Q: An arginine on one strand of this target meets both acidic and nonpolar side chains of an 86-residue minibinder. The target is an HTH hxlR-type domain-containing protein from Alphaproteobacteria: MQRKNFDEMTCPIARTLDRVGEWWSILILRDAFFGRTRFDEFQKSTGIAPNILTRRLKSLVEAGLLEKRPYQQRPVRYEYLLTEMGRNTQPLLIALSDFGNRYFADRGVTMQVRDIATGDVATPVYIDEKTGKTIDPETFSIRSVRQH

The binder starts as: NELVDLLREGLKEVADSNDLDALDSYIDEFNEAMKENPSVAEKYKKEIAEVARLRERIDNSTDPEEIRELMRQIFRIMIRVAKGLQ

This is the structural model for those sequences.
């Protein structure tokens, strides 16, 4: 039996997990949204051992989610900035945070989405842009799409 | 031991990248291990002082190749001292 070079990762969820599915990768992106850009800031926030943090930052840069840029030349020091693609992971972080608050908050809610202008706590939902309808399992389904 | 393995990986990954913030994080792990092992820290106090001296030389260097070599020297000294924790 031949082993097909499928890209069996045709599942878009699986392709996403190839970039962010390693332990700590999502939490590093969270810290980047909070304005952390430097290795020591990420380490202080997460407590990650330096060898693991080095590899995760390298992987996130290679995936195109972060950009490694010098912020000092003498001696050279680097920061890690969200790319446009990296900034577009924000809905993933919001979804994970909302799910955690709904189902795993027996130790309390420690992160919330808030309106910048009012300070009000938001409850995130997915909306079909075309119709304005809330996307939920009673009205929408996820289907595989046959490819030719 | 775990610290030796950590520092060997740091030598491989960090010295070639010139990432000083990463280097400082490895030095912090090393220094914490020395605080937890004062007899080893006393035995190797000259080596520990040399790490600090080489780290200071990095701040005074404008040559990227010199910085990479200083980073490698720092890791090699830390690994040598960490082997004394056995």
């Amino acid at each position: 039996m031949q082993r097909k070079n499928f890209d069996e990762m045709t599942c878009p969820i699986a392709r996403t997990l190839d970039r962010v599915g390693e332990w700590w990768s999502i939490l590093i992106l969270r810290d980047a949204f909070f304005g952390r850009t430097r290795f020591d800031e990420f380490q202080k926030s997460t407590g990650i051992a330096p060898n693991i943090l080095t590899r995760r930052l390298k992987s996130l840069v290679e995936a195109g989610l972060l950009e490694k840029r010098p912020y000092q030349q003498r001696p050279v020091r680097y920061e890690y900035l969200l790319t446009e693609m990296g900034r577009n992971t924000q809905p993933l972080l919001i979804a994970l945070s909302d799910f955690g608050n709904r189902y795993f908050a027996d130790r309390g809610v420690t992160m919330q989405v808030r309106d910048i202008a009012t300070g009000d706590v938001a409850t995130p939902v997915y909306i079909d842009e075309k119709t304005g309808k809330t996307i939920d399992p009673e009205t929408f389904s996820i289907r595989s799409v046959r490819q030719h | 031991n775990e610290l030796v393995d950590l520092l060997r990986e740091g030598l491989k990954e960090v010295a070639d990248s010139n990432d000083l913030d990463a280097l400082d994080s490895y030095i912090d792990e090393f220094n914490e291990a020395m605080k937890e092992n004062p007899s080893v820290a006393e035995k190797y106090k000259k080596e520990i002082a040399e790490v600090a001296r080489l780290r200071e030389r990095i701040d005074n260097s404008t040559d990227p190749e010199e910085i990479r070599e200083l980073m490698r020297q720092i890791f090699r000294i830390m690994i040598r001292v960490a082997k004394g924790l056995q």

How do they fit together?

A: The structures and binding effects are all computed, not measured, and may be mistaken. That arginine, Arg77, forms salt bridges with binder Asp21 and Asp24 and lies against Leu20, all on helix 2. Binder Leu6 and Tyr26 cover target Pro50 and Asn51, while binder Glu9 pairs with target Arg55.

Q: Is the L20Y candidate worse at binding than the start?

A: Yes, it is predicted to be worse. Leu20 rests against target Pro75 and Arg77, whereas the tyrosine variant cannot be placed reliably. The larger ring may not fit there.

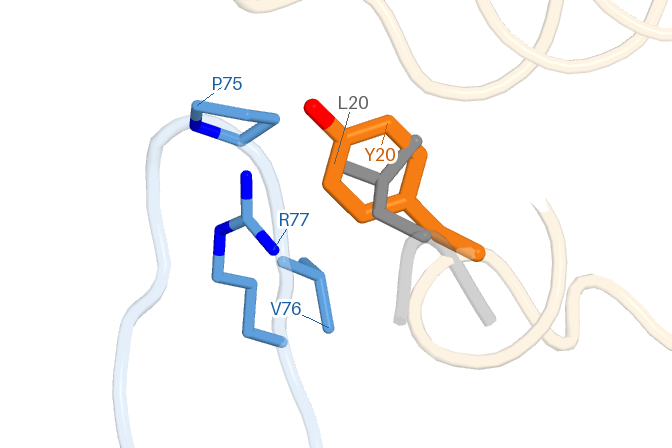
L20Y overlaid on the earlier pose, with the old side chain gray, the new one orange and target Pro75, Val76 and Arg77 blue. Only one of the repeated predictions is pictured each time, with dashes for its possible hydrogen bonds; some don't hold up in repeat predictions, and the text doesn't count them.

Q: How does binding compare following V40I?

A: It is predicted to be comparable. Neither side chain at this helix 3 position keeps contact with the target, and valine stays.

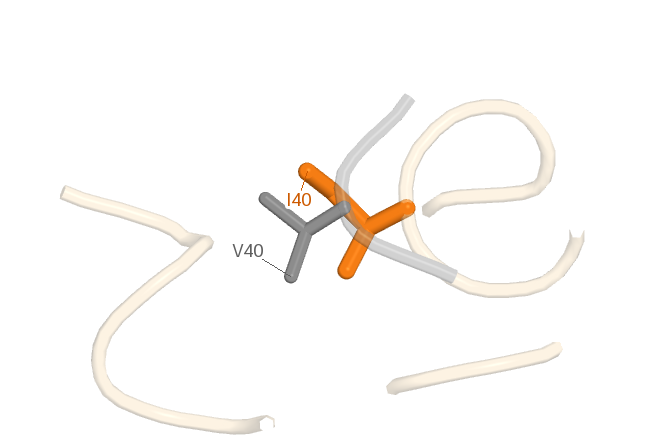
V40I, with no target residue near enough to draw.

Q: What does L20Q+S25L do?

A: It weakens predicted binding. Besides replacing Leu20, it removes helix 2's Ser25, which touches target Phe39 and hydrogen-bonds to Gln43. No dependable pose emerges, and neither substitution can be blamed alone.

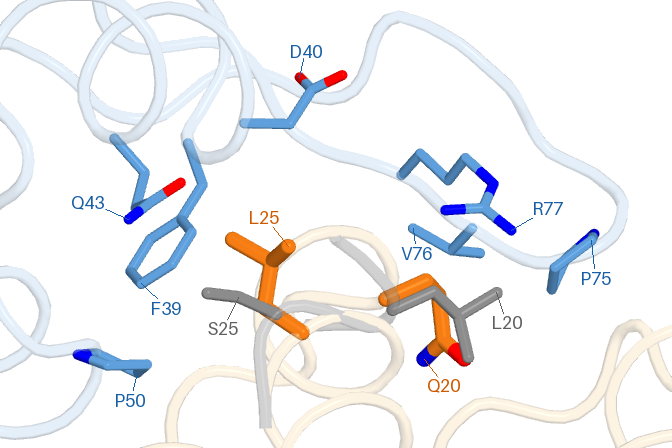
L20Q+S25L near target Phe39, Gln43, Pro75 and Arg77.

Q: Is binding stronger or weaker with G84A?

A: Neither; it is modelled as about equal. This helix 4 position has no lasting target contact either way. Binder Asp21 loses its closeness to the like-charged target Asp40, without evident benefit.

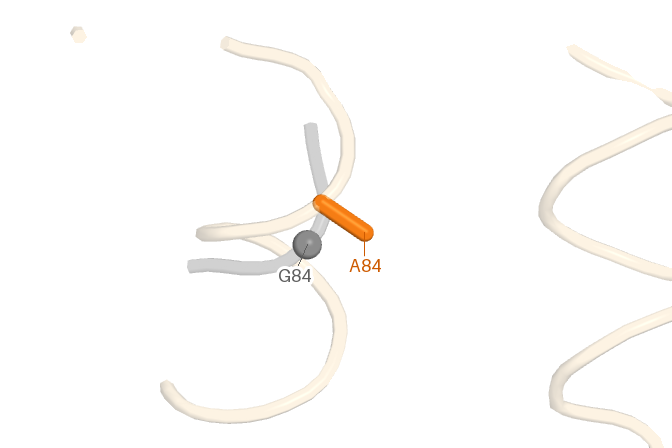
G84A, with no target residue in drawing range.

Q: Is D21W predicted to bind more strongly?

A: No, more weakly. Asp21 hydrogen-bonds to target Tyr71 and pairs with Arg77. Tryptophan is bulky and uncharged, which may explain the loss, though its placement is uncertain.

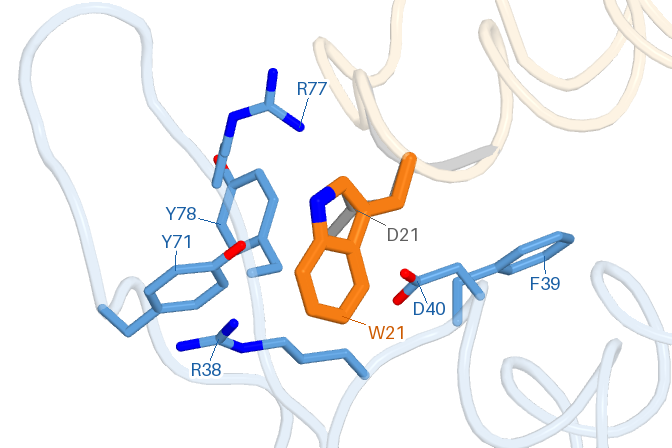
D21W overlaid on the earlier pose, near target Asp40, Tyr71 and Arg77.

Q: What consequence does D16E+Y26F have?

A: Predicted binding becomes stronger, making this the best design so far. On helix 1, the longer Glu16 reaches target Lys58 for a salt bridge that aspartate lacks. On helix 2, Phe26 still covers target Pro50 and Asn51 but gives up tyrosine's hydrogen bond to the Asn51 backbone. The binder's Ser17 backbone also gains a hydrogen bond to target Lys68, and binder Asp19 settles against target Tyr80. Either substitution could be responsible.

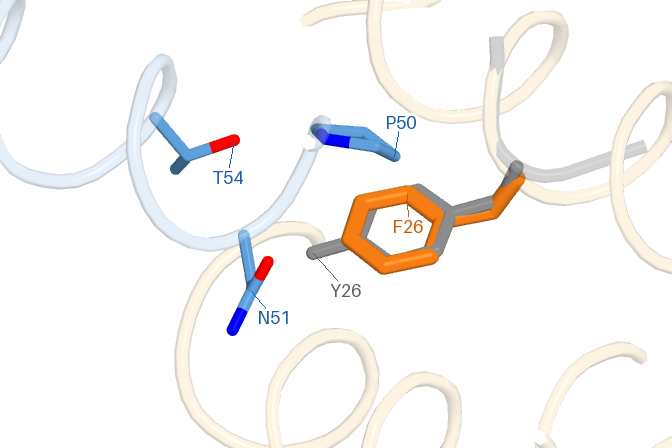
Y26F beside target Pro50, Asn51 and Thr54.

Q: Does adding L6M make binding worse?

A: No, it is predicted to be better, and it is kept. Both side chains reach from helix 1 to target Pro50 and Asn51, so the contacts leave the gain unexplained.

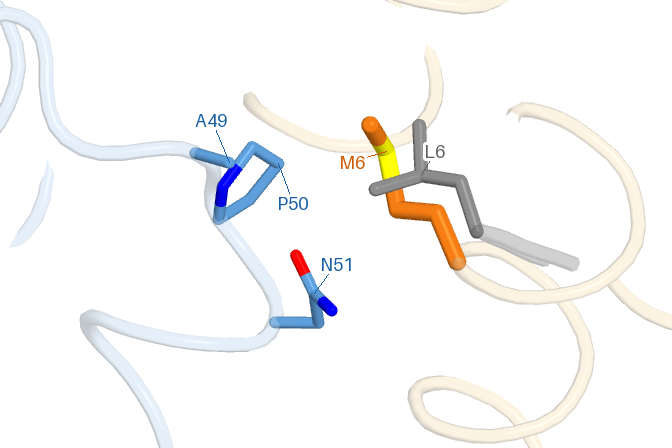
L6M beside target Ala49, Pro50 and Asn51.

Q: How does E9Q+D21H+E29F compare with the best design so far?

A: It is predicted to bind far worse. Gln9 hydrogen-bonds to target Asn51 and Arg55, and His21 to target Asp40 and Tyr71, but their predecessors' salt bridges are gone. Phe29, on helix 2, meets target Pro50 as glutamate does. Binder Leu20 also leaves target Arg77, and Ser25 loses its bond to target Gln43. Lost charge pairing is a plausible cause.

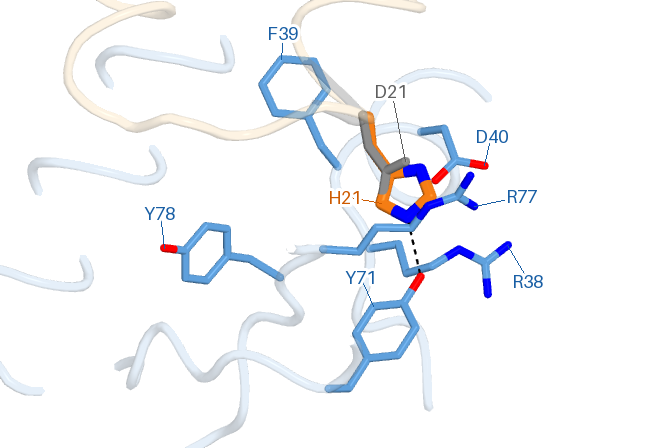
D21H among target Arg38, Asp40, Tyr71 and Arg77.

Q: What does N18R+L20F+D21T do to binding?

A: It greatly weakens predicted binding, leaving no trustworthy pose. The loop residue Asn18 only grazes target Val76 and Tyr78, while Leu20 and Asp21 engage target Arg77. Adding a positive charge and removing a negative one may suit this basic patch poorly.

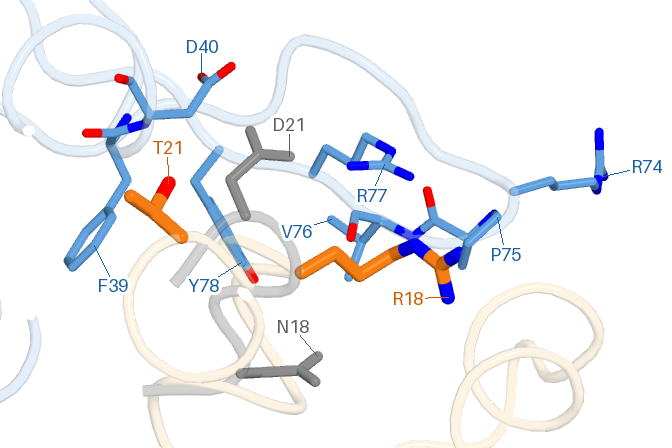
N18R and D21T overlaid on the earlier pose, near target Val76, Arg77 and Tyr78.

Q: Stronger or weaker with T62D?

A: About equal in the prediction, so it is not kept. Threonine in this binder loop brushes target Arg74, and aspartate forms a salt bridge with it. The cost of shedding water may offset the attraction.

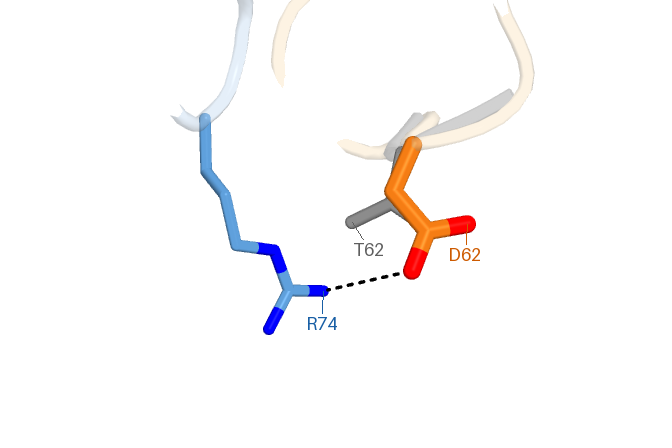
T62D beside target Arg74.

Q: Is the S61N candidate expected to bind more strongly?

A: Yes, it appears to, and it carries forward. Serine in that same loop skims target Pro75, and asparagine also skims Gln73 and Arg74. Such faint contacts offer no clear explanation.

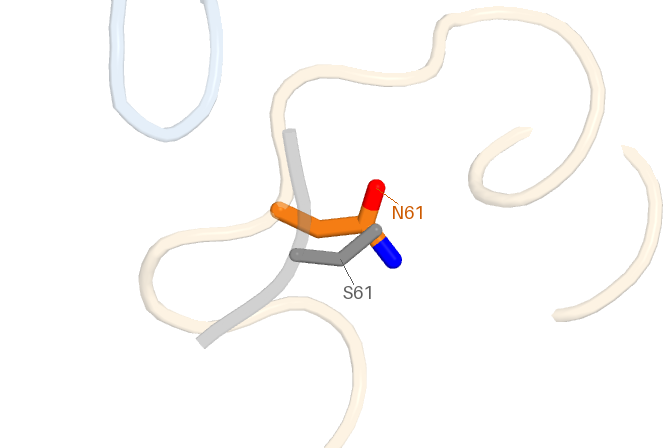
S61N, with no target residue close enough to show.

Q: What follows from V14Y?

A: Predicted binding becomes weaker. Valine on helix 1 lightly touches target Thr54, while tyrosine finds no stable contact. That small difference does not reveal the cause.

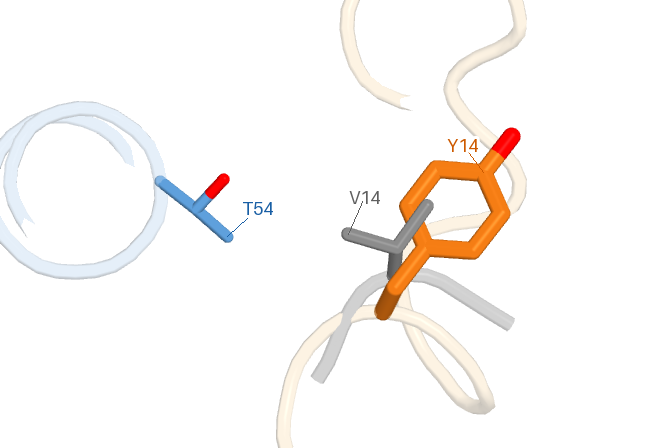
V14Y near target Thr54.

Q: Is N18L+S25V+T62D worse than the best design so far?

A: No, it is predicted to bind better, and all three are kept. Leu18 sits against target Val76 and Tyr78, which asparagine hardly reaches. Val25 trades serine's hydrogen bond for broader packing across target Phe39, Asp40, Gln43 and Pro50. Asp62 adds a salt bridge to target Arg74. Elsewhere, binder Glu13 gains contact with target Thr54 and binder Ile67 with target Pro75, and Glu16's bridge to target Lys58 reappears. Since T62D alone is neutral in an earlier design, the nonpolar pair may matter more, but neither is isolated.

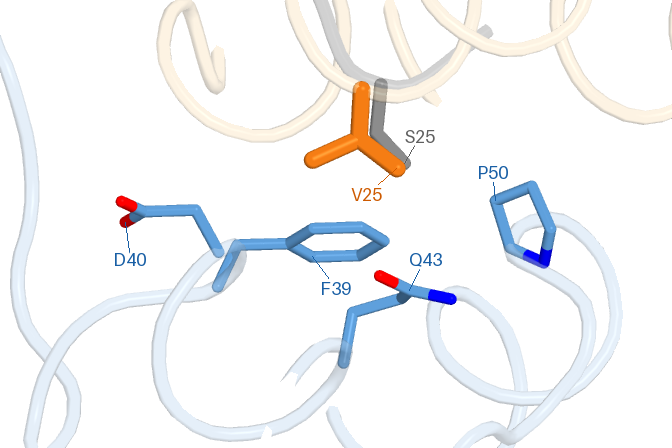
S25V among target Phe39, Asp40, Gln43 and Pro50.

Q: Following E29I, how does the binder compare?

A: It is expected to bind comparably, so glutamate stays. Both side chains lean on target Pro50, suggesting that this contact needs no charge.

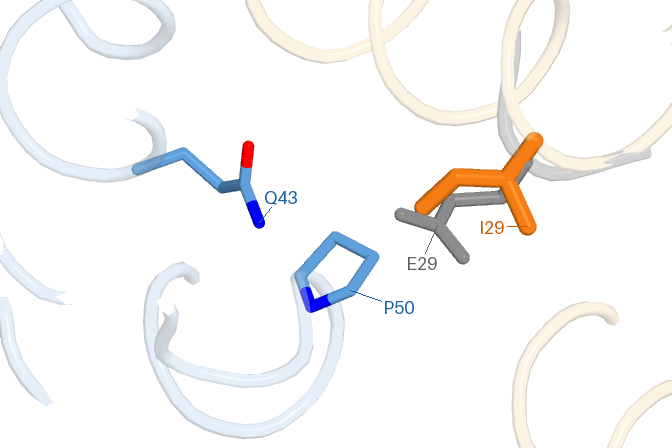
E29I near target Gln43 and Pro50.

Q: What does F26Y do?

A: Nothing notable; predicted binding holds steady, and phenylalanine remains. Tyrosine keeps the ring's packing and adds hydrogen bonds to target Thr54 and the backbone of Pro50 and Asn51. These may merely replace bonds to water.

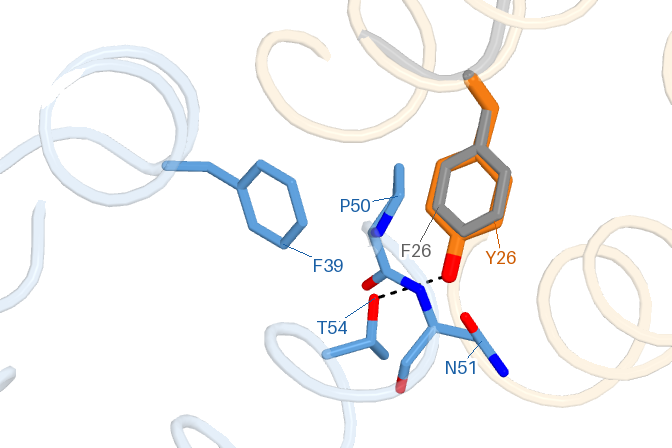
F26Y beside target Pro50, Asn51 and Thr54.

Q: Which word fits E9F+E29H+I58K, stronger or weaker?

A: Weaker, by prediction. Phe9 lies across target Asn51, Thr54 and Arg55 without glutamate's hydrogen bond or salt bridge, while His29 still meets target Pro50. On helix 3, Ile58's contact with target Pro75 gives way to a lysine near the like-charged target Arg77. Binder Asp59 gains a bridge to that arginine, but Glu16 loses its own to target Lys58. Poorer charge matching overall may be the reason.

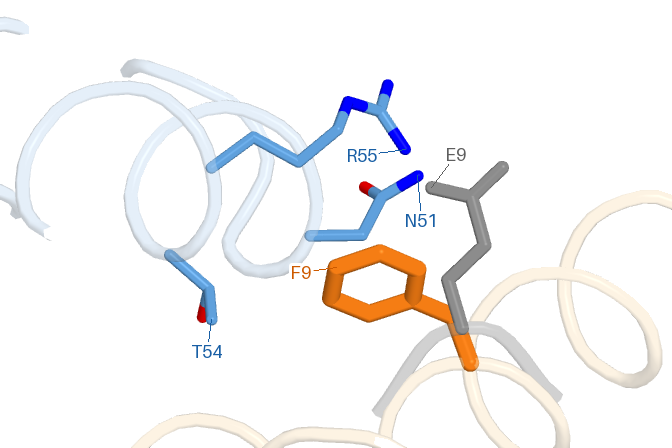
E9F beside target Asn51, Thr54 and Arg55.

Q: Is E13S+D21E+V25Y predicted to bind more strongly?

A: No, far more weakly. On helix 1, Ser13 still touches target Thr54 but lacks glutamate's bridge to Lys58. Glu21 keeps the bonds to target Tyr71 and Arg77, and Tyr25 retains most of valine's contacts while hydrogen-bonding to target Gln43. However, binder Asp24 parts from target Arg77, and binder Glu29 from target Pro50. The larger side chains may displace helix 2.

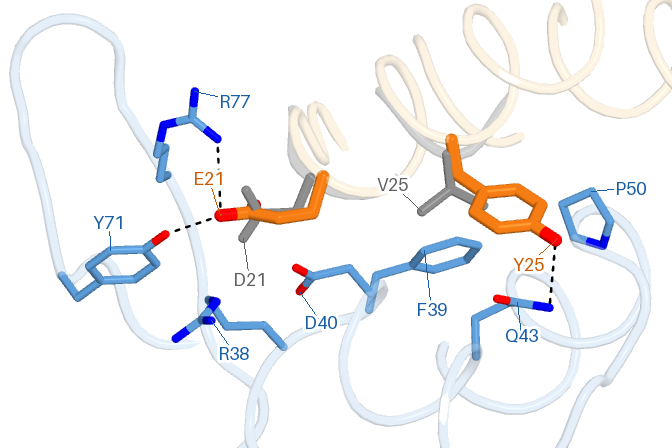
D21E and V25Y near target Phe39, Gln43, Tyr71 and Arg77.

Q: Which design is best overall?

A: The one carrying L6M+D16E+N18L+S25V+Y26F+S61N+T62D. It is predicted to bind far better than the start, with a confidently modelled interface: NELVDMLREGLKEVAESLDLDALDVFIDEFNEAMKENPSVAEKYKKEIAEVARLRERIDNNDDPEEIRELMRQIFRIMIRVAKGLQ

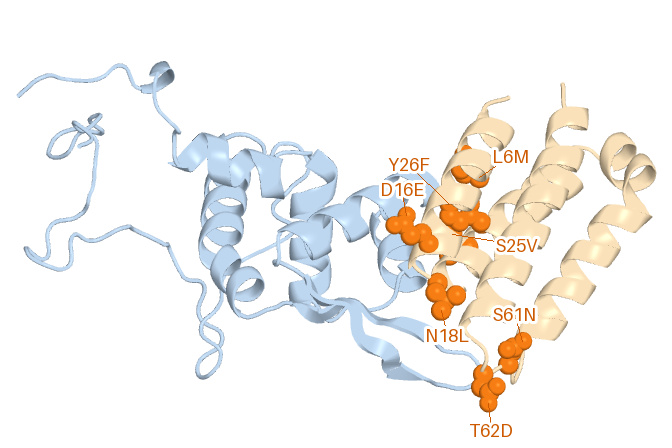
The final complex, with the target pale blue, the binder pale orange and side chains that differ from the start as orange spheres.

Q: What does this target want from a binder?

A: The predictions favor acidic side chains facing its basic ones: binder Glu9 at target Arg55, Glu13 and Glu16 at target Lys58, and Asp21 and Asp24 at target Arg77. They also favor moderately sized nonpolar residues, with Leu18, Leu20 and Ile58 along the target's Pro75 to Tyr78 stretch and Val25 by target Phe39. Target Pro50 and Asn51 suit methionine at binder position 6 and either phenylalanine or tyrosine at 26.

They discourage large rings at binder positions 14, 20 and 21. Every candidate replacing Asp21 or Glu9 fares worse, though mostly alongside other substitutions. An extra salt bridge or hydrogen bond alone does not guarantee a predicted gain.